Biochemist: How does this starting design, a 94-residue minibinder, sit on its target, a stress-induced protein from Bacillaceae?

Target: MDKLVSLQSKIEHYQQMELEFLRQNDDKKLRSVQKEIEKMKNELIDIQKTFEKQTEEVIKMYQIEMYDSSQPF

Starting binder: PSKKELLEFLKEFAEDLLKILETNPTEVTLEIAGQAAAAVSVLAKALAEDEEVKELIEEIEEIVEEIEELVEDSEEYKKSYEKWSKKFEKFLKS

Modelled complex:
């Protein structure tokens, strides 16, 4: 499942709804949609943090392998 | 997870990112693109002599090249790439 793709697509859909509610001066619906957009943007940030951790894990594995191969004992 | 399993995750992530950038790049996804390109650049250097994952690294590099062709002129992408390259290079050397 393309979690990143589906999340970005959903954000774009809600941003179109945000524009429409702004044009209509519908403050309740506007605030509700804005809360959902903020929540989904935070989910994007969480995905970014996961990617950083996975990258660092691979780097750590390389560092351990380099240390082990440099220790002839 | 194994080194190979982590790289397969990174490949899938890069593929998803390419799909997003082909249709509607945003400030956040351009930031993530710079992070991904920087990560792959650092990992390709670190794992250059690892024959077990060589082909997988090359596949990921091809995806990142496509990403860069789409976004190389973006200021958000350039700033992100420089920031994350420095961060990952420091981590590699620590």
């Amino acid at each position: 499942m393309d979690k990143l793709v589906s999340l970005q697509s959903k954000i774009e859909h809600y941003q179109q709804m945000e524009l429409e509610f702004l044009r209509q001066n519908d403050d309740k619906k506007l605030r509700s949609v804005q809360k959902e957009i903020e929540k989904m943007k935070n989910e994007l940030i969480d995905i970014q943090k996961t990617f950083e951790k996975q990258t660092e894990e691979v780097i750590k594995m390389y560092q351990i392998e380099m240390y082990d191969s440099s220790q002839p004992f | 997870p194994s080194k190979k399993e982590l790289l397969e995750f990174l490949k899938e992530f890069a593929e998803d990112l390419l799909k997003i950038l082909e249709t509607n790049p945003t400030e956040v996804t351009l930031e993530i693109a710079g992070q991904a390109a920087a990560a792959v650049s650092v990992l390709a250097k670190a794992l250059a002599e690892d024959e077990e994952v060589k082909e997988l690294i090359e596949e990921i590099e091809e995806i990142v090249e496509e990403i860069e062709e789409l976004v190389e002129d973006s200021e958000e992408y350039k700033k992100s790439y420089e920031k994350w390259s420095k961060k990952f290079e420091k981590f590699l050397k620590s």

Structural biologist: Binder helices 1 and 2 cover target L4 and F51, while helix 4 lies along the target from E52 to Q63. All structures and binding effects here are computed and await experimental testing. Each round mutates the baseline, the best design so far. Residues are the binder's unless I call them the target's.

Biochemist: My colleague thinks L6A with K93E binds more poorly than the start. Is that true?

Structural biologist: Yes, the predictions agree, so both are dropped. L6 in helix 1 rests against target Q54, E57, V58 and M61, whereas alanine only grazes the site. Position 93 hardly meets the target either way, so lost leucine packing is the likelier cause.

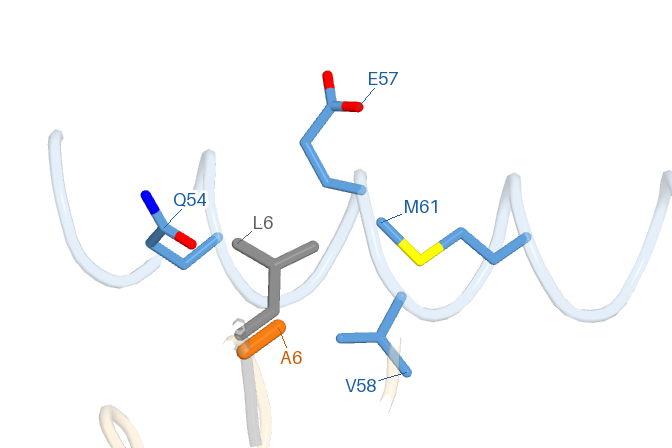
L6A beside target Q54, E57, V58 and M61, with the old side chain gray, the new one orange and target residues blue. Dashes in these pictures mark polar contacts in a single prediction; the text goes by what most predictions agree on, which may be fewer bonds.

Biochemist: Good or bad for binding: T26D with S94P?

Structural biologist: Bad, as modeled, and neither stays. Loop residue D26 gains a hydrogen bond to target Q8, but F91 loses target K60, and L92 loses target I59 and its backbone bond to target Q63. Proline may disturb the end of helix 4.

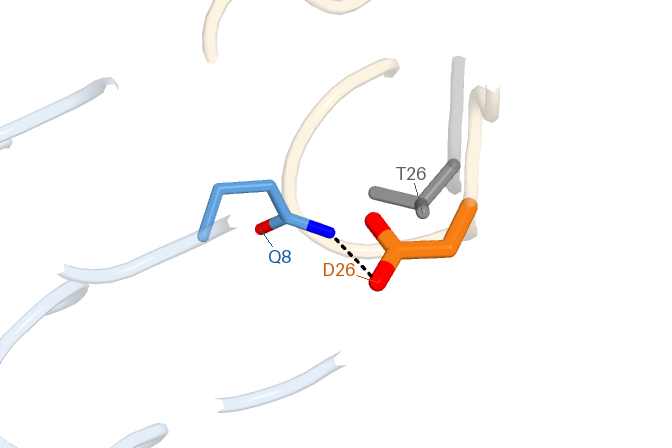
T26D beside target Q8.

Biochemist: Which way does binding move with L10Q and I32F?

Structural biologist: Upward, by prediction, making this the baseline. In helix 2, I32 meets only target Q48, while phenylalanine also reaches target L4 and L44. Q10 stays against target F51 and adds a hydrogen bond to target T55. Either gain could outweigh the packing lost by L17, V28 and L47.

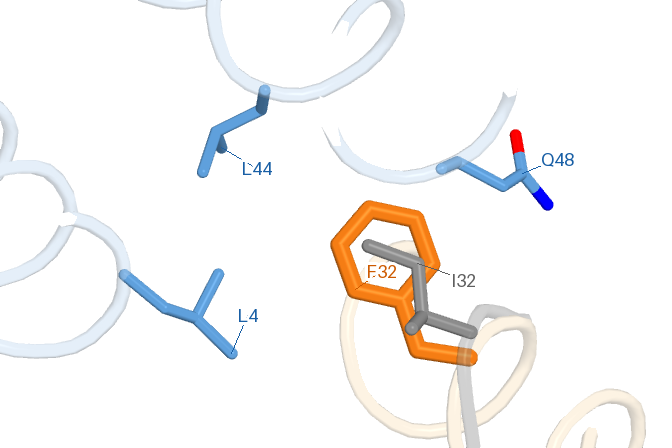
I32F beside target L4, L44 and Q48.

Biochemist: Weaker or stronger with L17I and L92K?

Structural biologist: Predicted weaker, so the baseline holds. Either residue at 17 only skims target L4. K92 keeps the backbone bond to target Q63 but gives up leucine's packing against target I59 and Y62, a hydrophobic patch that probably suits a charged side chain poorly.

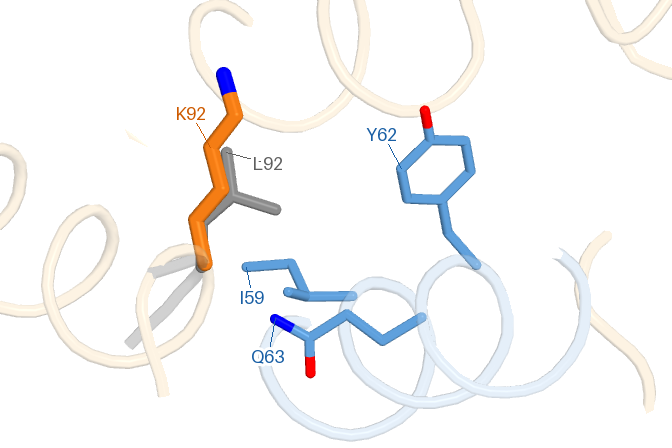
L92K beside target I59, Y62 and Q63.

Biochemist: My colleague expects poorer binding from F32M with W84Y. Do you agree?

Structural biologist: No, predicted binding is stronger, and both carry forward. Flexible methionine keeps phenylalanine's contacts with target L4, L44 and Q48, while Y84 in helix 4 has less contact with target E52 than tryptophan. L17, V28 and L47 regain target packing, perhaps because the helices settle better, though neither mutation can claim that alone.

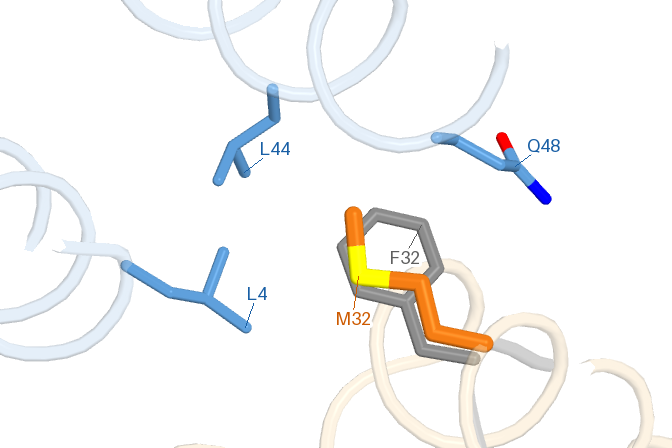
F32M beside target L4, L44 and Q48.

Biochemist: Is F9E with F91K good or bad for binding?

Structural biologist: Good, in the model, and this becomes the baseline. Position 9 trades packing against target F51 and Q54 for a hydrogen bond to that glutamine, and neighboring Q10 gains one to the target F51 backbone. K91 preserves contact with target E56, I59 and K60, despite the latter's like charge. The added polar bonds may explain the gain.

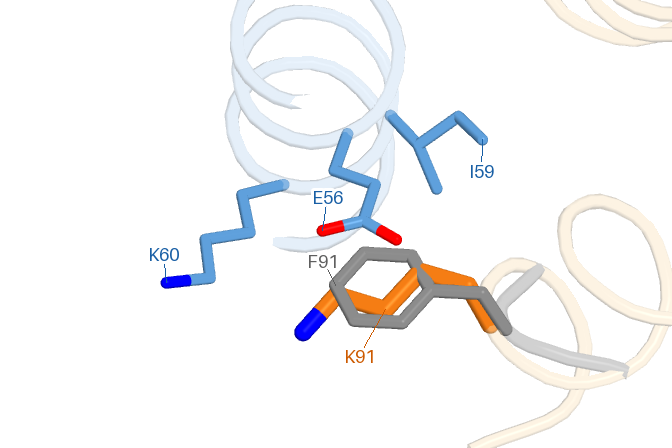
F91K beside target E56, I59 and K60.

Biochemist: In which direction do L6I and V28D shift binding?

Structural biologist: Neither, as computed, so the baseline stays. Isoleucine keeps all of L6's partners, suggesting that hydrophobic bulk matters there more than exact shape. D28 in helix 2 largely lets go of target L44, with no evident net cost.

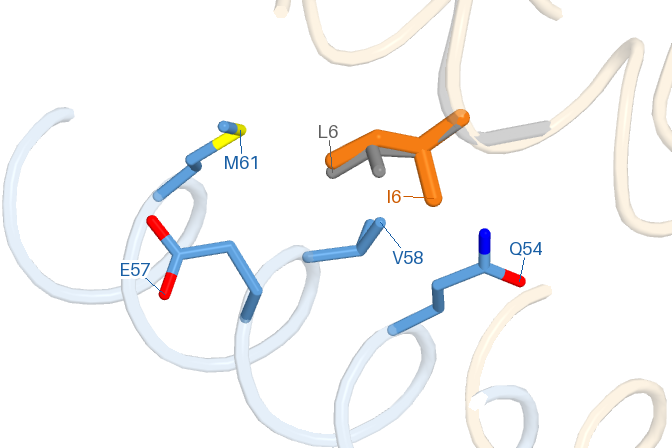
L6I beside target Q54, E57, V58 and M61.

Biochemist: Weaker or stronger with Q35N and F88Y?

Structural biologist: Neither, by prediction, and they are not kept. The shorter amide at 35 still hydrogen-bonds to target Q48 and lies against target F51. Y88 loses target E52 but still covers target T55, E56 and I59, so both mutations largely preserve the existing chemistry.

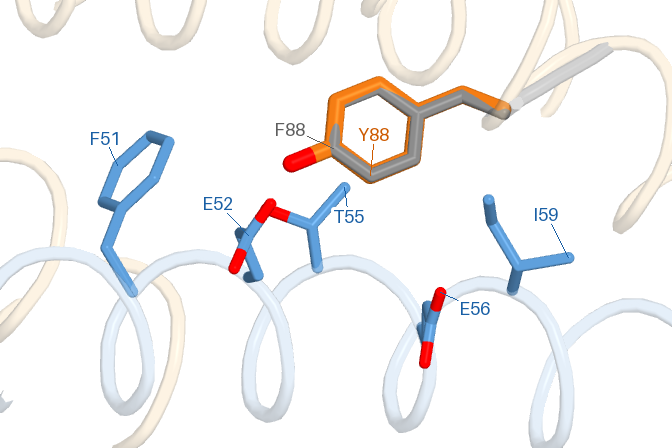
F88Y beside target E52, T55, E56 and I59.

Biochemist: Does F13V with L17K bind more poorly, as my colleague suspects?

Structural biologist: Yes, far more poorly in the predictions, so both are discarded. F13 in helix 1 bridges target L4, I47 and F51, but valine reaches only the last. Position 17 leaves target L4 for target F51, and the pose shifts. Shrinking one side chain and charging its neighbor probably undoes a hydrophobic cluster.

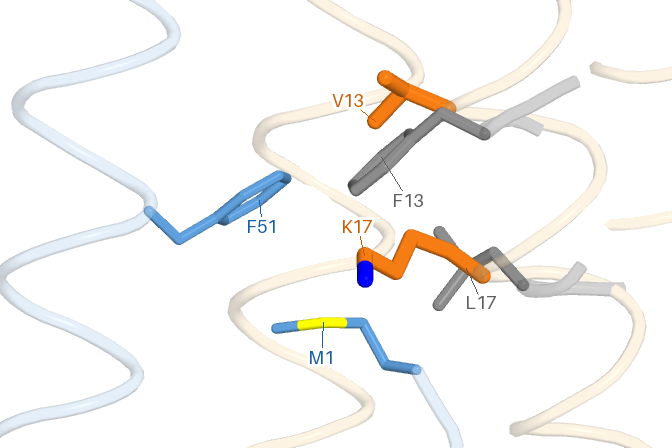
F13V and L17K near target M1 and F51, with the old binder laid onto the new pose.

Biochemist: Good or bad: T23K with L47A?

Structural biologist: Neither, as modeled, leaving the baseline unchanged. Position 23 has no lasting target contact before or after. Alanine at 47 still meets target Y62, so leucine's bulk seems dispensable at this end of helix 2.

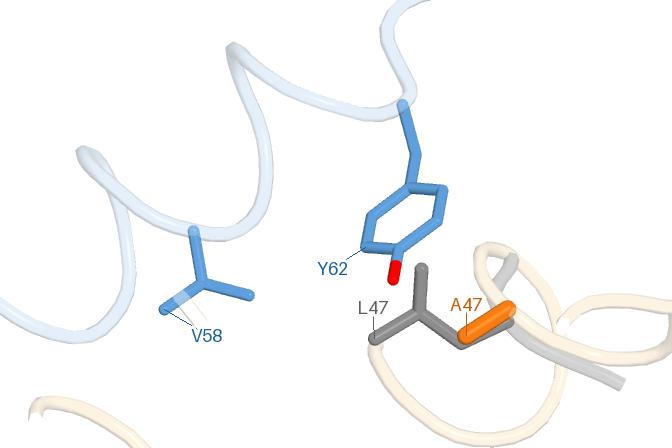
L47A beside target V58 and Y62.

Biochemist: Which way does binding go with E9D and E12A?

Structural biologist: It is predicted to stay level, so neither is adopted. Aspartate, though shorter, keeps the hydrogen bond to target Q54. E12 has no stable partner on the target, and alanine merely brushes target M1.

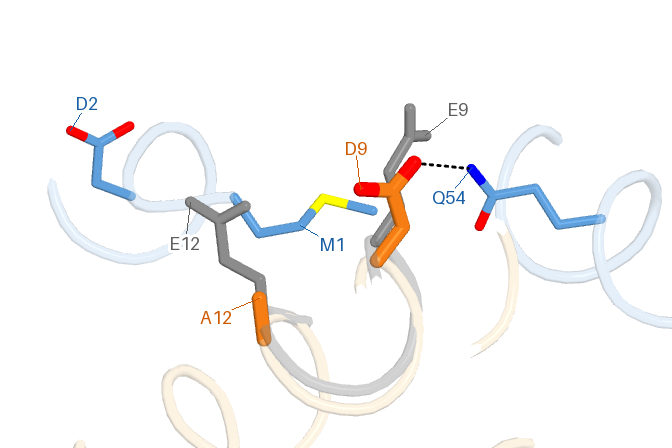
E9D and E12A near target M1, D2 and Q54.

Biochemist: Weaker or stronger with M32L and Q35R?

Structural biologist: Much weaker, as computed, and the baseline stands. Branched leucine retains target Q48 but loses target L4 and L44. R35 keeps glutamine's contacts and adds a salt bridge to target E52, while Y84 loses contact with that glutamate. I suspect the shorter reach at 32, though arginine may contribute.

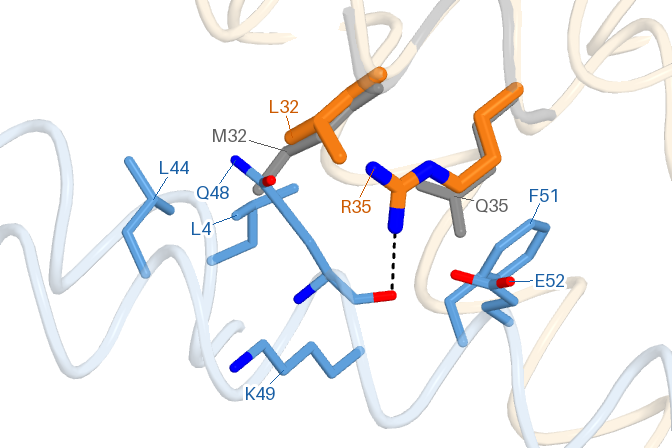
M32L and Q35R beside target L4, L44, Q48, F51 and E52.

Biochemist: My colleague thinks L47Y with K93Y weakens binding. What is your opinion?

Structural biologist: No, modeled binding is comparable, and neither is retained. Y47 adds hydrogen bonds to the backbone of target V58 and Y62, but K3 and Q10 lose packing, possibly offsetting that. Position 93 still only grazes target Q63.

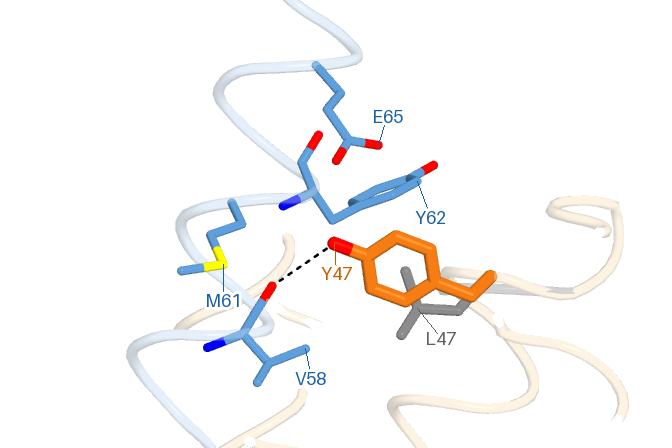
L47Y beside target V58, M61, Y62 and E65.

Biochemist: Are I20Y and A36W good or bad for binding?

Structural biologist: Very bad, by prediction, so both go. In the baseline, I20 nestles against target L4, V5 and Q8, and A36 against target F51. The variant cannot be placed reliably, so its contacts are unknown. Large rings may simply not fit these spaces.

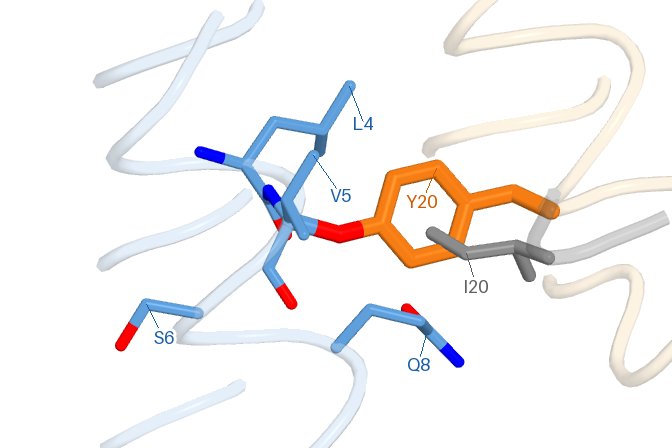
I20Y near target L4, V5, S6 and Q8.

Biochemist: What direction does binding take with Y84R and L92T?

Structural biologist: Sharply downward in the model, so the baseline remains. Y84 rests against target E52 in this baseline, whereas arginine scarcely reaches it. T92 keeps target I59 and the backbone bond but loses target Y62, as lysine does. Thinner packing along helix 4 is a plausible cause.

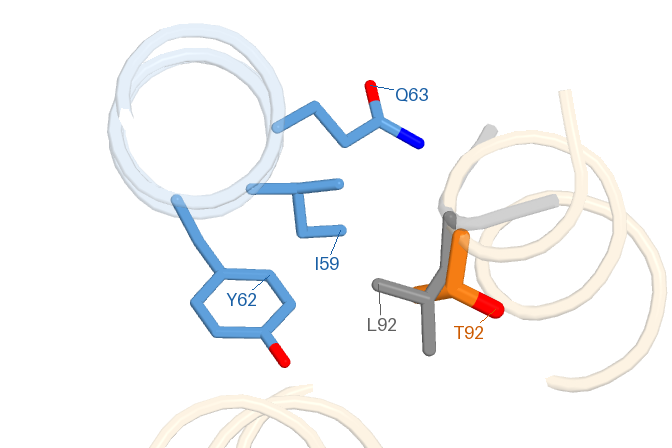
L92T beside target I59, Y62 and Q63.

Biochemist: Would you share my colleague's view that F13M with E31Q binds more poorly?

Structural biologist: Yes, that is the prediction, and neither carries forward. M13 keeps target F51 and finds target M1 but loses target L4 and I47. Q31 gains packing against target Q48, apparently too little to make up for the missing aromatic ring.

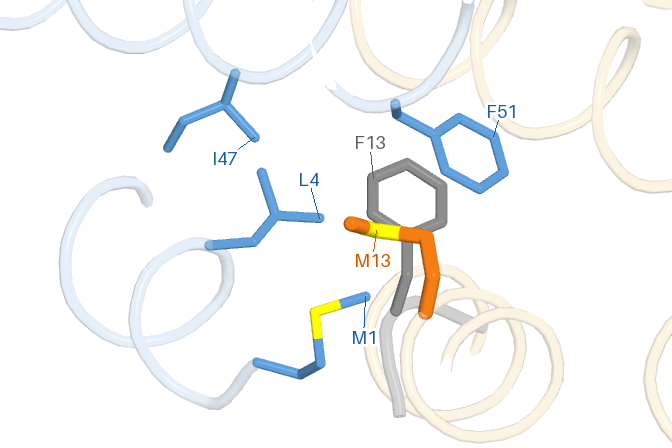
F13M beside target M1, L4, I47 and F51.

Biochemist: Good or bad: I20M with N24K?

Structural biologist: Bad, as computed, so the baseline holds. Methionine keeps isoleucine's partners, although L17 slips off target L4. Loop residue N24 hydrogen-bonds to target E12, while lysine finds no lasting contact despite its complementary charge. Losing that bond may account for the decline.

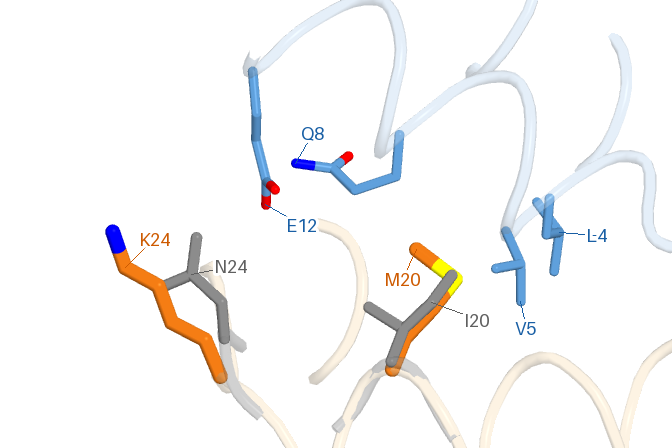
I20M and N24K beside target L4, V5, Q8 and E12.

Biochemist: Which way do E9K and A39R move binding?

Structural biologist: Downward, by prediction, and both are dropped. K9 loses the hydrogen bond to target Q54. In helix 2, R39 keeps target T55 but loses target F51, and Q10 loses its hydrogen bonds to both. Arginine may crowd a site where alanine leaves room.

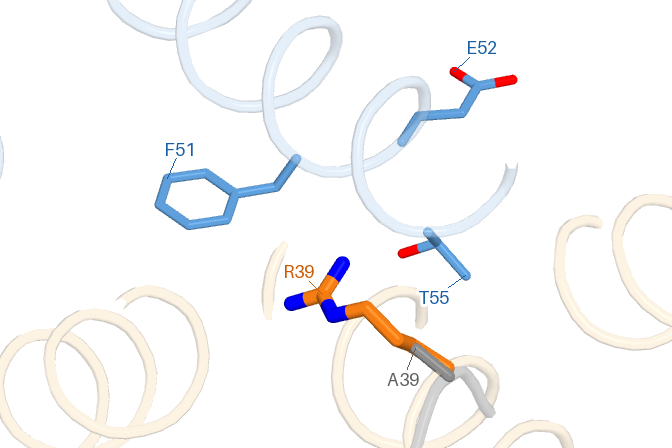
A39R beside target F51, E52 and T55.

Biochemist: Which design comes out best overall?

Structural biologist: The one carrying F9E, L10Q, I32M, W84Y and F91K. It is predicted to bind far better than the start, with a confidently modeled interface.

Final binder: PSKKELLEEQKEFAEDLLKILETNPTEVTLEMAGQAAAAVSVLAKALAEDEEVKELIEEIEEIVEEIEELVEDSEEYKKSYEKYSKKFEKKLKS

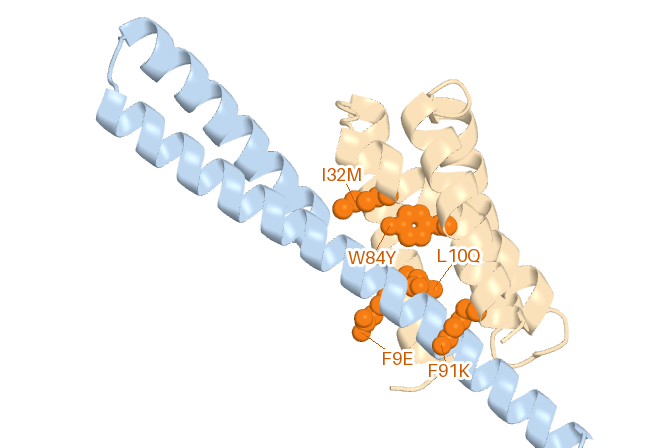
The final complex, with the target pale blue, the binder pale orange and side chains that differ from the start as orange spheres.

Biochemist: So what does this target want from a binder?

Structural biologist: Because the mutations come in pairs, individual roles are inferences. The predictions favor hydrophobic side chains that span the target's helices: F13 across target L4, I47 and F51, and methionine or phenylalanine at 32 across target L4, L44 and Q48. They also favor leucine or isoleucine at 6, and leucine at 92 against target I59 and Y62.

Around that packing, they favor hydrogen bonds from an acidic residue at 9 to target Q54, from Q10 to target F51 and T55, and from N24 to target E12. The best design keeps I20, an aromatic at 84 and small alanines at 36 and 39, while position 47 tolerates small and large side chains alike.

They disfavor trimming the hydrophobic anchors, making 92 polar, and adding bulk at the alanines facing target F51. In these models, an extra hydrogen bond or salt bridge does not reliably repay lost packing.